The starting design is an antibody Fv that sits against a largely helical surface of human DDX59, a probable ATP-dependent RNA helicase. Binding here is predicted in silico, and every structure and outcome is computed rather than measured.

Target: NVRQIILWVEDPAKKKKLFEILNDKKLFKPPVLVFVDCKLGADLLSEAVQKITGLKSISIHSEKSQIERKNILKGLLEGDYEVVVSTGVLGRGLDLISVRLVVNFDMPSSMDEYVHQIGRVGRLGQNGTAITFINNNSKRLFWDIAKRVKPTGSILPPQLLNSP

Starting design: VH: QVQLQESGPGLVKPSQTLSLTCTVSGYTFTDYHIHWVRQAPGQGLEWMGIISPSGGHTSYAQKFKDRLTISKDTSKNQVVLTMTNMDPVDTATYYCARLHMSYSGEYFDYWGHGTLVTVSS VL: DIVMTQTPLSLPVTPGEPASISCRASQSVSQYLAWYQQKPGQAPRLLIYDASNRATGIPPRFSGSGYGTDFTLTINNIESEDAAYYFCQQRSDNPLTFGEGTKVEIK

A model of the two together, with the target as the first chain:
């Protein structure tokens, strides 16, 4: 139900890769949810998405109230925003959100978090995609990622497979 | 050539309001976030807050939230820090710094030279 | 607030030799860690951003590594001009916070 794509992306190249994904007609299917590990970075990245791609974008993080976060996510589903950039877990009440594309800009720190984040994609009869940027910073999770993704038939980056 | 310069009073009495100005030149003022950071004598750096390029969004460290205001005057290329109820523990060198955004990351690329503010009777 | 702990606080060095400074965050900051150099009476100078990227104009003898909670600044081939204070700084969460600093001195 969820197509899981793992891309090898070094940290300095992550923004460029994200914009390529958002401009790719085959991959970009709003609504889109992007996860980052930087609160100010979420604000800055959402601003850059809007400036560079013209897509309606906003950020969510802990400095926004629970009500505000719910309203932003409702707006994502209703088309007021095409892209939301979020830090961490979205919280209670937001577990009902279903999007067409998730991008883990920063790889989650645990497989439990990874599973929760990709669980935001896919619904009955609709295909969903989760794209995750990975590099050596997450090498302790490489085995777990491979174990989960390999049976789906997705091609894993050689840098991940050849890691000692 | 990018320059940031802090200016303001060098001496403030306890309980008074401090006003510092960061004057910028050499770049498009409305393209960058500006941060304020202070450093007490012989101590480390302490982040105070940030103002967005448009001036419409600010964020402050919790310890300063009730007495700190950061604002912009785009017509003068200035960012202004206002802090009420000054105390001797606020004696520090105050810096403004701009946040650069690039495809490879975000970082503070230019800092002002700092201005020392002493709070005493 | 995320606490940044630096070790050592004082580091005597010999020119021509390498030196390392450690920075530990109280919770994960992912790659969002910078290193600064500060000489007396001057503003901080950016050396490394996002853990490992050298800032423009910084000599290759400076390098950074780490991810999450543990980070290292390495200065290879120490030069006399490298005597200064060095600070790490996280930007993962607000407020942005700095390490206590490490004083690097020429022996």
């Amino acid at each position: 139900n969820v197509r899981q794509i793992i891309l090898w992306v070094e940290d300095p190249a992550k923004k460029k890769k994200l914009f390529e994904i958002l401009n790719d007609k085959k991959l970009f299917k709003p609504p889109v949810l992007v996860f980052v590990d930087c609160k100010l970075g979420a604000d800055l990245l959402s601003e850059a998405v809007q400036k560079i791609t013209g897509l309606k974008s906003i950020s969510i993080h802990s400095e926004k109230s629970q009500i505000e976060r719910k309203n932003i996510l409702k707006g994502l589903l209703e088309g007021d925003y095409e892209v939301v950039v979020s830090t961490g877990v979205l919280g209670r009440g937001l577990d009902l959100i279903s999007v067409r594309l998730v991008v883990n800009f920063d790889m989650p720190s645990s497989m439990d978090e990874y599973v929760h984040q990709i669980g935001r994609v896919g619904r009955l009869g609709q295909n969903g995609t989760a794209i995750t940027f990975i590099n050596n910073n997450s090498k302790r999770l490489f085995w777990d990622i491979a174990k989960r993704v390999k049976p789906t038939g997705s091609i894993l980056p050689p840098q991940l497979l050849n890691s000692p | 050539q990018v320059q940031l310069q802090e200016s303001g009073p060098g001496l403030v009495k306890p309980s008074q309001t401090l006003s510092l100005t960061c004057t910028v030149s050499g770049y498009t003022f409305t393209d960058y976030h500006i941060h304020w950071v202070r450093q007490a004598p012989g101590q480390g750096l302490e982040w105070m807050g940030i103002i967005s390029p448009s001036g419409g969004h600010t964020s402050y460290a919790q310890k300063f939230k009730d007495r700190l205001t950061i604002s912009k005057d785009t017509s003068k290329n200035q960012v202004v820090l206002t802090m009420t109820n000054m105390d001797p523990v606020d004696t520090a060198t105050y810096y403004c710094a701009r946040l650069h955004m690039s495809y490879s990351g975000e970082y503070f690329d230019y800092w002002g030279h700092g201005t020392l503010v002493t709070v005493s009777s | 607030d995320i606490v940044m702990t630096q070790t050592p606080l004082s580091l005597p060095v010999t020119p021509g030799e390498p030196a390392s400074i450690s920075c530990r965050a109280s919770q994960s900051v992912s790659q969002y860690l910078a290193w600064y150099q500060q000489k007396p009476g001057q503003a901080p100078r950016l050396l490394i951003y996002d853990a490992s990227n050298r800032a423009t104009g910084i000599p290759p003898r400076f390098s950074g590594s780490g991810y999450g909670t543990d980070f290292t600044l390495t200065i290879n081939n120490i030069e006399s001009e490298d005597a200064a204070y060095y600070f790490c700084q996280q930007r993962s969460d607000n407020p942005l916070t700095f390490g206590e600093g490490t004083k690097v001195e020429i022996k």

Numbering runs sequentially along each chain. Binder residues carry a VH or VL label, and unlabelled residues belong to the target.

CDR-H3 covers a hydrophobic patch: VH L99 and VH M101 rest on L44, VH Y103 meets F19 and I52, and VH E106 forms a salt bridge with K15. The light chain takes more polar ground. VL S30 hydrogen-bonds to D37, VL Q31 and VL Y32 to D106, and VL N94 to E63, while VL D93 pairs with K39. Each variant is built on and compared with the best design so far, called the template.

Problem: What happens when VH H33W is combined with VL Q31H?

Solution: The variant is a poorer predicted binder, so the template stays. In CDR-H1, histidine only grazes L44 and E47, whereas tryptophan lies against both and D43. In CDR-L1, the new histidine hydrogen-bonds to D11 but gives up glutamine's bond to D106. VL S30 also loses its bond to D37. These losses may outweigh the added packing, though neither edit is tested alone.

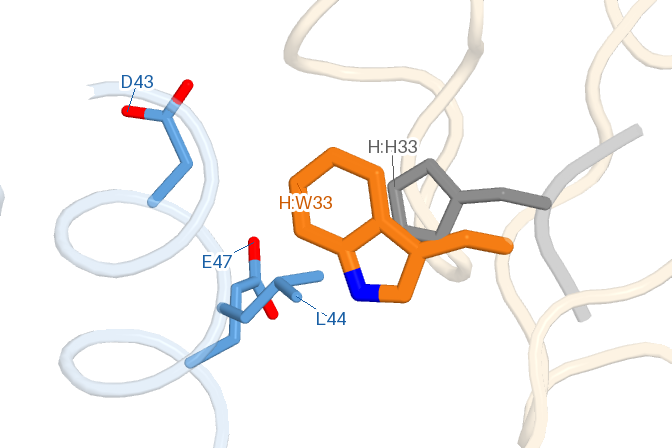
VH H33W beside target D43, L44 and E47, with the old side chain gray, the new one orange and target residues blue. In every panel, a dashed line is a polar contact in that particular model; only those that persist from model to model count as bonds in the text.

Problem: How does VH S52Q, in CDR-H2, fare?

Solution: It is predicted to impair binding greatly and is dropped. Serine has no steady target contact, and glutamine gains a hydrogen bond to E47. However, VH I50 leaves L40 and VH Y103 leaves I52, settling against K15 and K16. Fitting in the longer side chain may shift the binder off useful hydrophobic contacts.

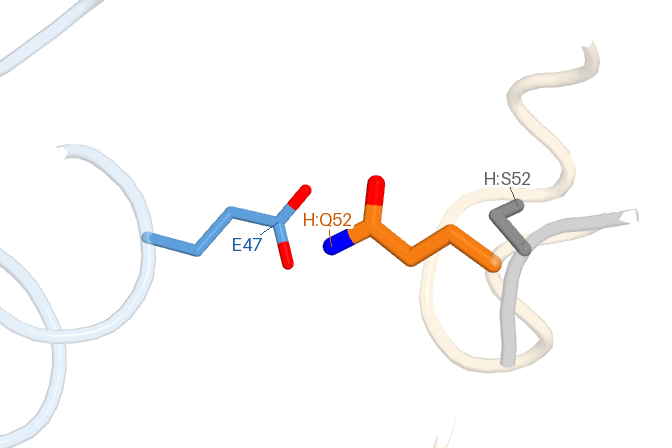
VH S52Q with target E47.

Problem: What about VH H33W together with VH S52N?

Solution: This is a better predicted binder and becomes the template. Where histidine made only glancing contact, tryptophan covers L40, D43 and L44 and hydrogen-bonds to E47. Asparagine adds its own bond to E47. An indole suits this helix, offering a broad face to the leucines and a donor to the acid, while the shorter amide may fit more easily than glutamine. The gain belongs to the pair.

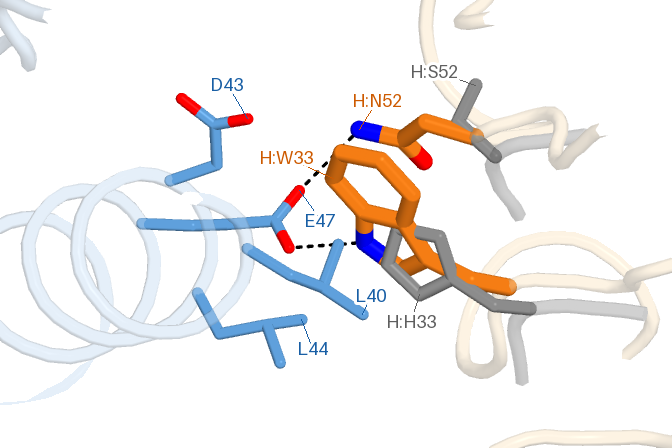
VH H33W and VH S52N with target L40, D43, L44 and E47.

Problem: What do VH W33H and VH N52D do?

Solution: They make a far poorer predicted binder, with no reliable placement on the target, and are discarded. Both template residues hydrogen-bond to E47. Aspartate would face that acid with a negative charge, and histidine would cover less of L40 and L44, so either edit could be responsible.

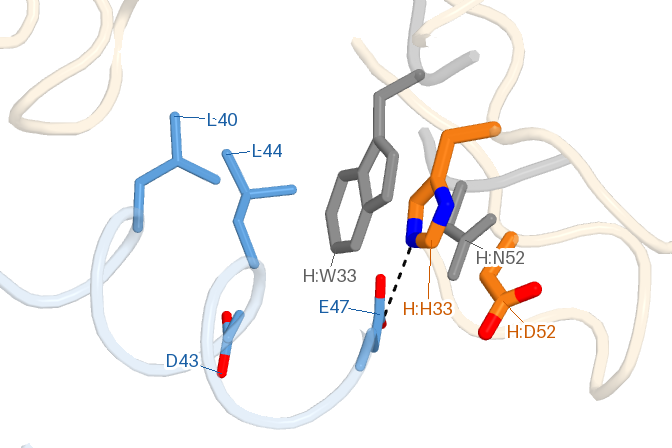
VH W33H and VH N52D with target L40, D43, L44 and E47.

Problem: How does the template respond to VH W33H plus VL D93N?

Solution: The edits are predicted to impair binding severely, and neither is kept. The pose is too uncertain to read new contacts from. The variant gives up the tryptophan's broad face and the CDR-L3 charge that pairs with K39, plausibly weakening the hold of both chains.

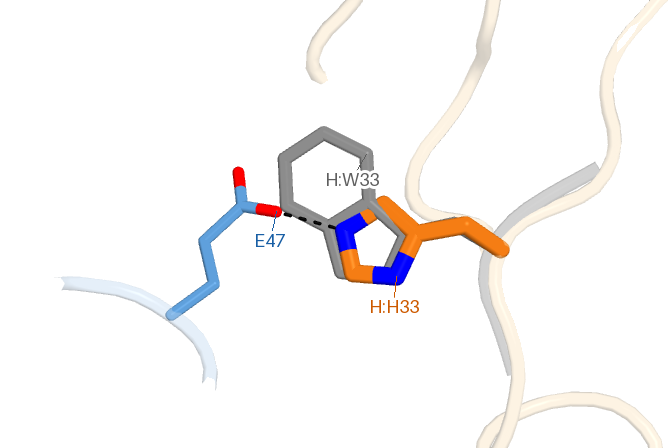
VH W33H near target E47, with the old binder laid onto the new pose.

Problem: What follows from VH W33L with VL Q31N?

Solution: A much poorer predicted binder results, without a trustworthy pose, and the template stands. Leucine is hydrophobic but cannot replace tryptophan's hydrogen bond to E47. Asparagine keeps glutamine's amide but may be too short to reach D106. The two effects cannot be separated.

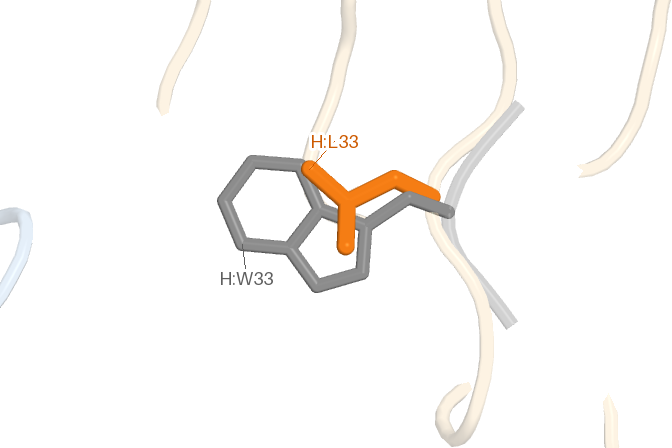
VH W33L with the old binder laid onto the new pose and no target residue close enough to draw.

Problem: What is the effect of VH W33H alongside VL S30T?

Solution: This pair is also predicted to impair binding greatly and is set aside. No dependable pose emerges. Threonine retains the hydroxyl that serine offers D37, though its methyl group could crowd the site. Loss of the tryptophan is the common thread in these four variants, which suggests it matters to this template, although each carries a second edit.

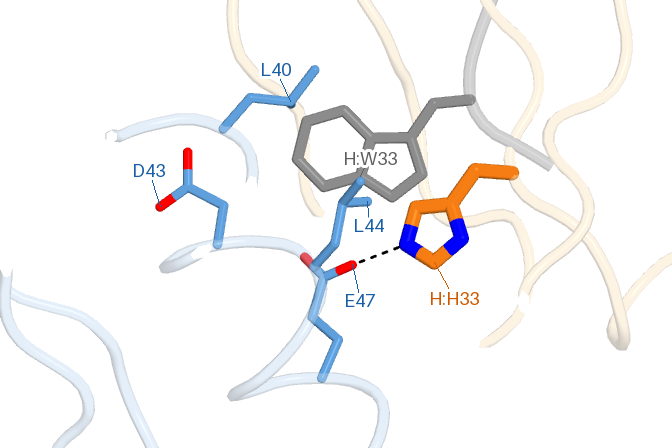
VH W33H with target L40, D43, L44 and E47.

Problem: How do VH Y103F and VL Q31R fare together?

Solution: The variant is a slightly better predicted binder, and both edits enter the template. In CDR-H3, the outgoing tyrosine rests on F19, while phenylalanine also reaches K15, K16 and I52. A ring without a hydroxyl may sit more comfortably among hydrophobic groups and lysine stems. In CDR-L1, glutamine's contact with D11 and hydrogen bond to D106 give way to arginine's salt bridges with both.

Some costs may keep the gain small. The arginine lies near the positive K14, and VL S92 loses its hydrogen bonds to the backbone of D37 and K39, although VL Y32 gains a bond to D37.

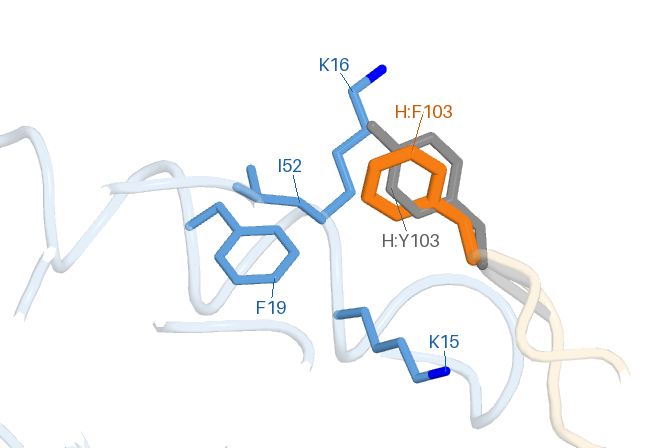
VH Y103F with target K15, K16, F19 and I52.

Problem: What does VH S102W, in CDR-H3, do by itself?

Solution: It is predicted to impair binding sharply, so serine stays. The serine bonds to K15 through its backbone, which tryptophan could do in principle, yet the variant has no convincing pose. The bulky ring probably does not fit this part of the loop against the target.

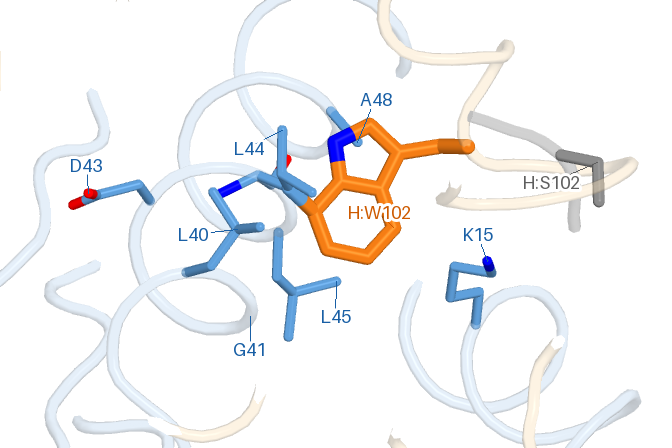
VH S102W with target K15, L40, D43, L44, L45 and A48.

Problem: What comes of VL R31Q with VL N94K?

Solution: This is a far poorer predicted binder and is not carried forward. Its placement is uncertain. Glutamine cannot form arginine's salt bridges with D11 and D106, but earlier templates manage with it. Lysine replaces the CDR-L3 asparagine that hydrogen-bonds to E63, and despite its complementary charge it may be too long. The contacts do not settle the cause.

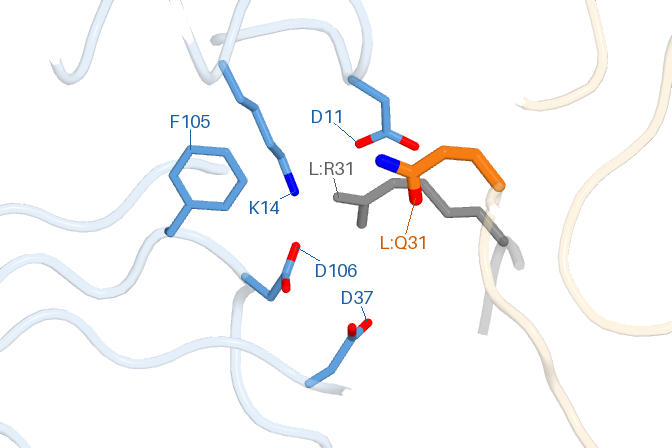
VL R31Q with target D11, K14, D37, F105 and D106.

Problem: And if VL R31Q is paired with VL S30Q?

Solution: The pair is predicted to impair binding heavily, leaving the template unchanged. With no credible pose, only the old contacts offer clues. Arginine's charge is gone, and the small serine that bonds to D37 becomes a longer residue. Together these may disturb how CDR-L1 meets the acidic patch.

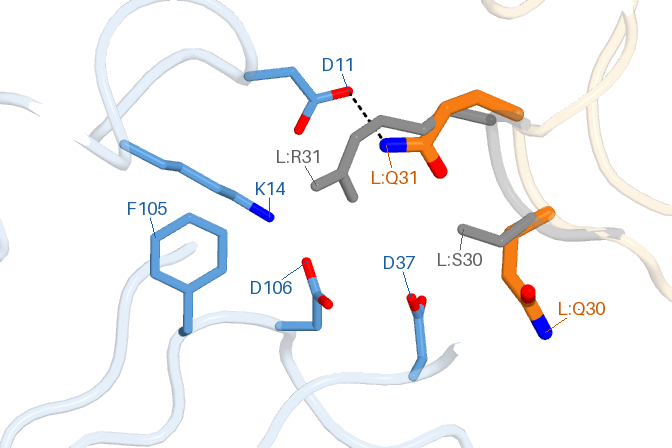
VL R31Q and VL S30Q with target D11, K14, D37, F105 and D106.

Problem: How does VH S102H perform with VL N94E?

Solution: The variant is a much poorer predicted binder and is dropped. Histidine keeps the backbone bond to K15, but glutamate replaces asparagine's hydrogen bond to E63 with a close approach of negative charges. VH F103 also loses I52. Repulsion and lost packing are plausible causes, and a new salt bridge from VH D31 to K51 evidently does not compensate.

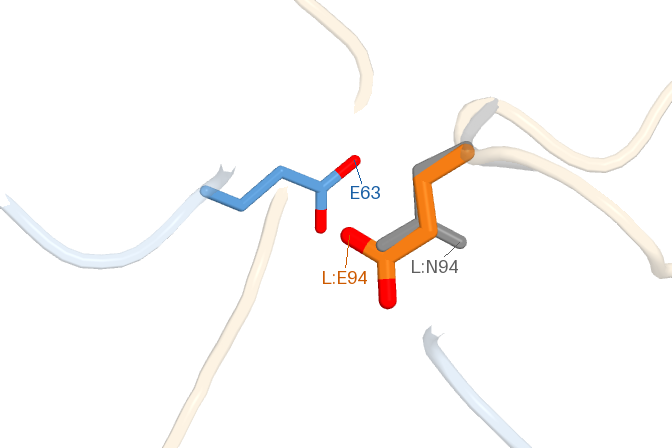
VL N94E with target E63.

Problem: What about VH S102E with VL S92N?

Solution: These edits are predicted to impair binding greatly, and the template holds. Glutamate preserves the backbone bond to K15. In CDR-L3, asparagine only brushes the stretch from D37 to L40, much as serine does. VH F103 again slips off I52, but the contacts do little to explain so large a drop.

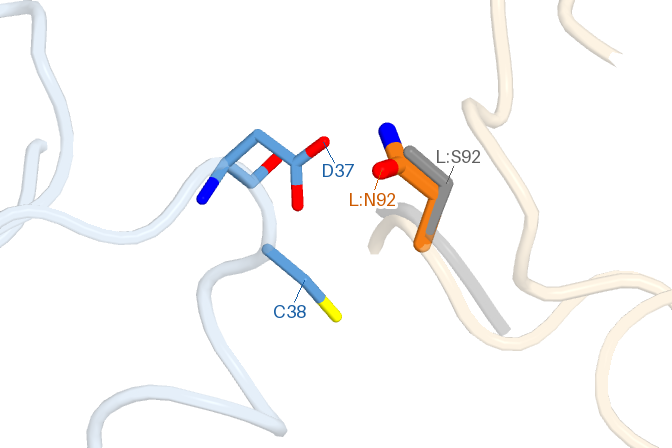
VL S92N with target D37 and C38.

Problem: What do VH M101W and VH S102D do together?

Solution: They give a better predicted binder, and both are kept. Methionine contacts L44 alone, whereas tryptophan spans K15, L44, A48 and I52. Aspartate retains serine's backbone bond to K15. VH G105 gains another to that lysine and VH L99 reaches L40, though VH S104 leaves P12. Fuller coverage of the hydrophobic patch may help, as may a short acid near K15, but neither edit is isolated.

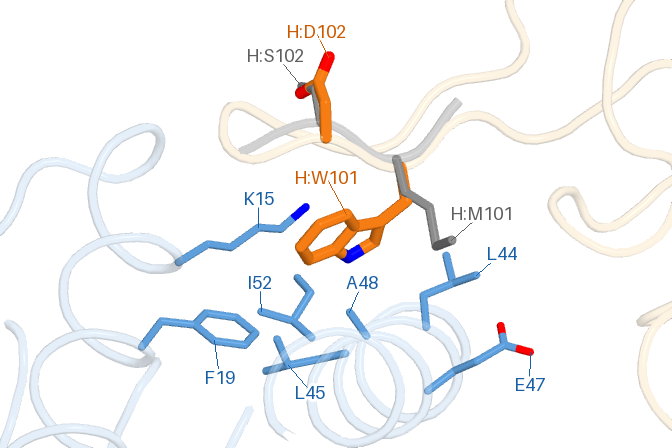
VH M101W and VH S102D with target K15, F19, L44, L45, E47, A48 and I52.

This last variant is the best overall and a far better predicted binder than the start, with a confidently modelled interface. It carries VH H33W, VH S52N, VH M101W, VH S102D, VH Y103F and VL Q31R.

Final design: VH: QVQLQESGPGLVKPSQTLSLTCTVSGYTFTDYWIHWVRQAPGQGLEWMGIINPSGGHTSYAQKFKDRLTISKDTSKNQVVLTMTNMDPVDTATYYCARLHWDFSGEYFDYWGHGTLVTVSS VL: DIVMTQTPLSLPVTPGEPASISCRASQSVSRYLAWYQQKPGQAPRLLIYDASNRATGIPPRFSGSGYGTDFTLTINNIESEDAAYYFCQQRSDNPLTFGEGTKVEIK

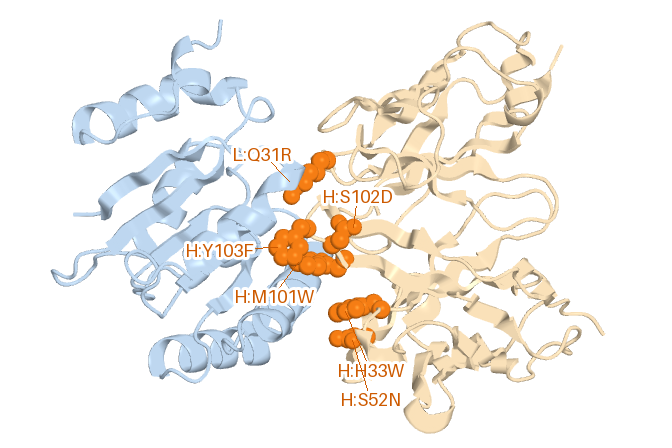
The whole final complex, with the target pale blue, the binder pale orange and side chains that differ from the start as orange spheres.

Against this target, the predictions favor aromatic side chains over the helices: tryptophan at VH 33 on L40 and L44, tryptophan at VH 101 across L44, A48 and I52, and phenylalanine at VH 103 against F19. Polar partners frame that core. VH W33 and VH N52 donate hydrogen bonds to E47, while VH E106 and the CDR-H3 backbone hold K15, with a short serine or aspartate at VH 102.

On the light chain, they favor matching the target's charged residues: a small hydroxyl at VL 30 for D37, arginine at VL 31 for D11 and D106, tyrosine at VL 32 for D37 and D106, aspartate at VL 93 for K39, and a neutral amide at VL 94 for E63.

The clearest things to avoid are glutamine at VH 52 and tryptophan at VH 102, each tested alone. With less certainty, the paired edits argue against removing VH W33, placing an acid beside E47, charging VL 94, or lengthening the side chains at VL 30 and VL 92.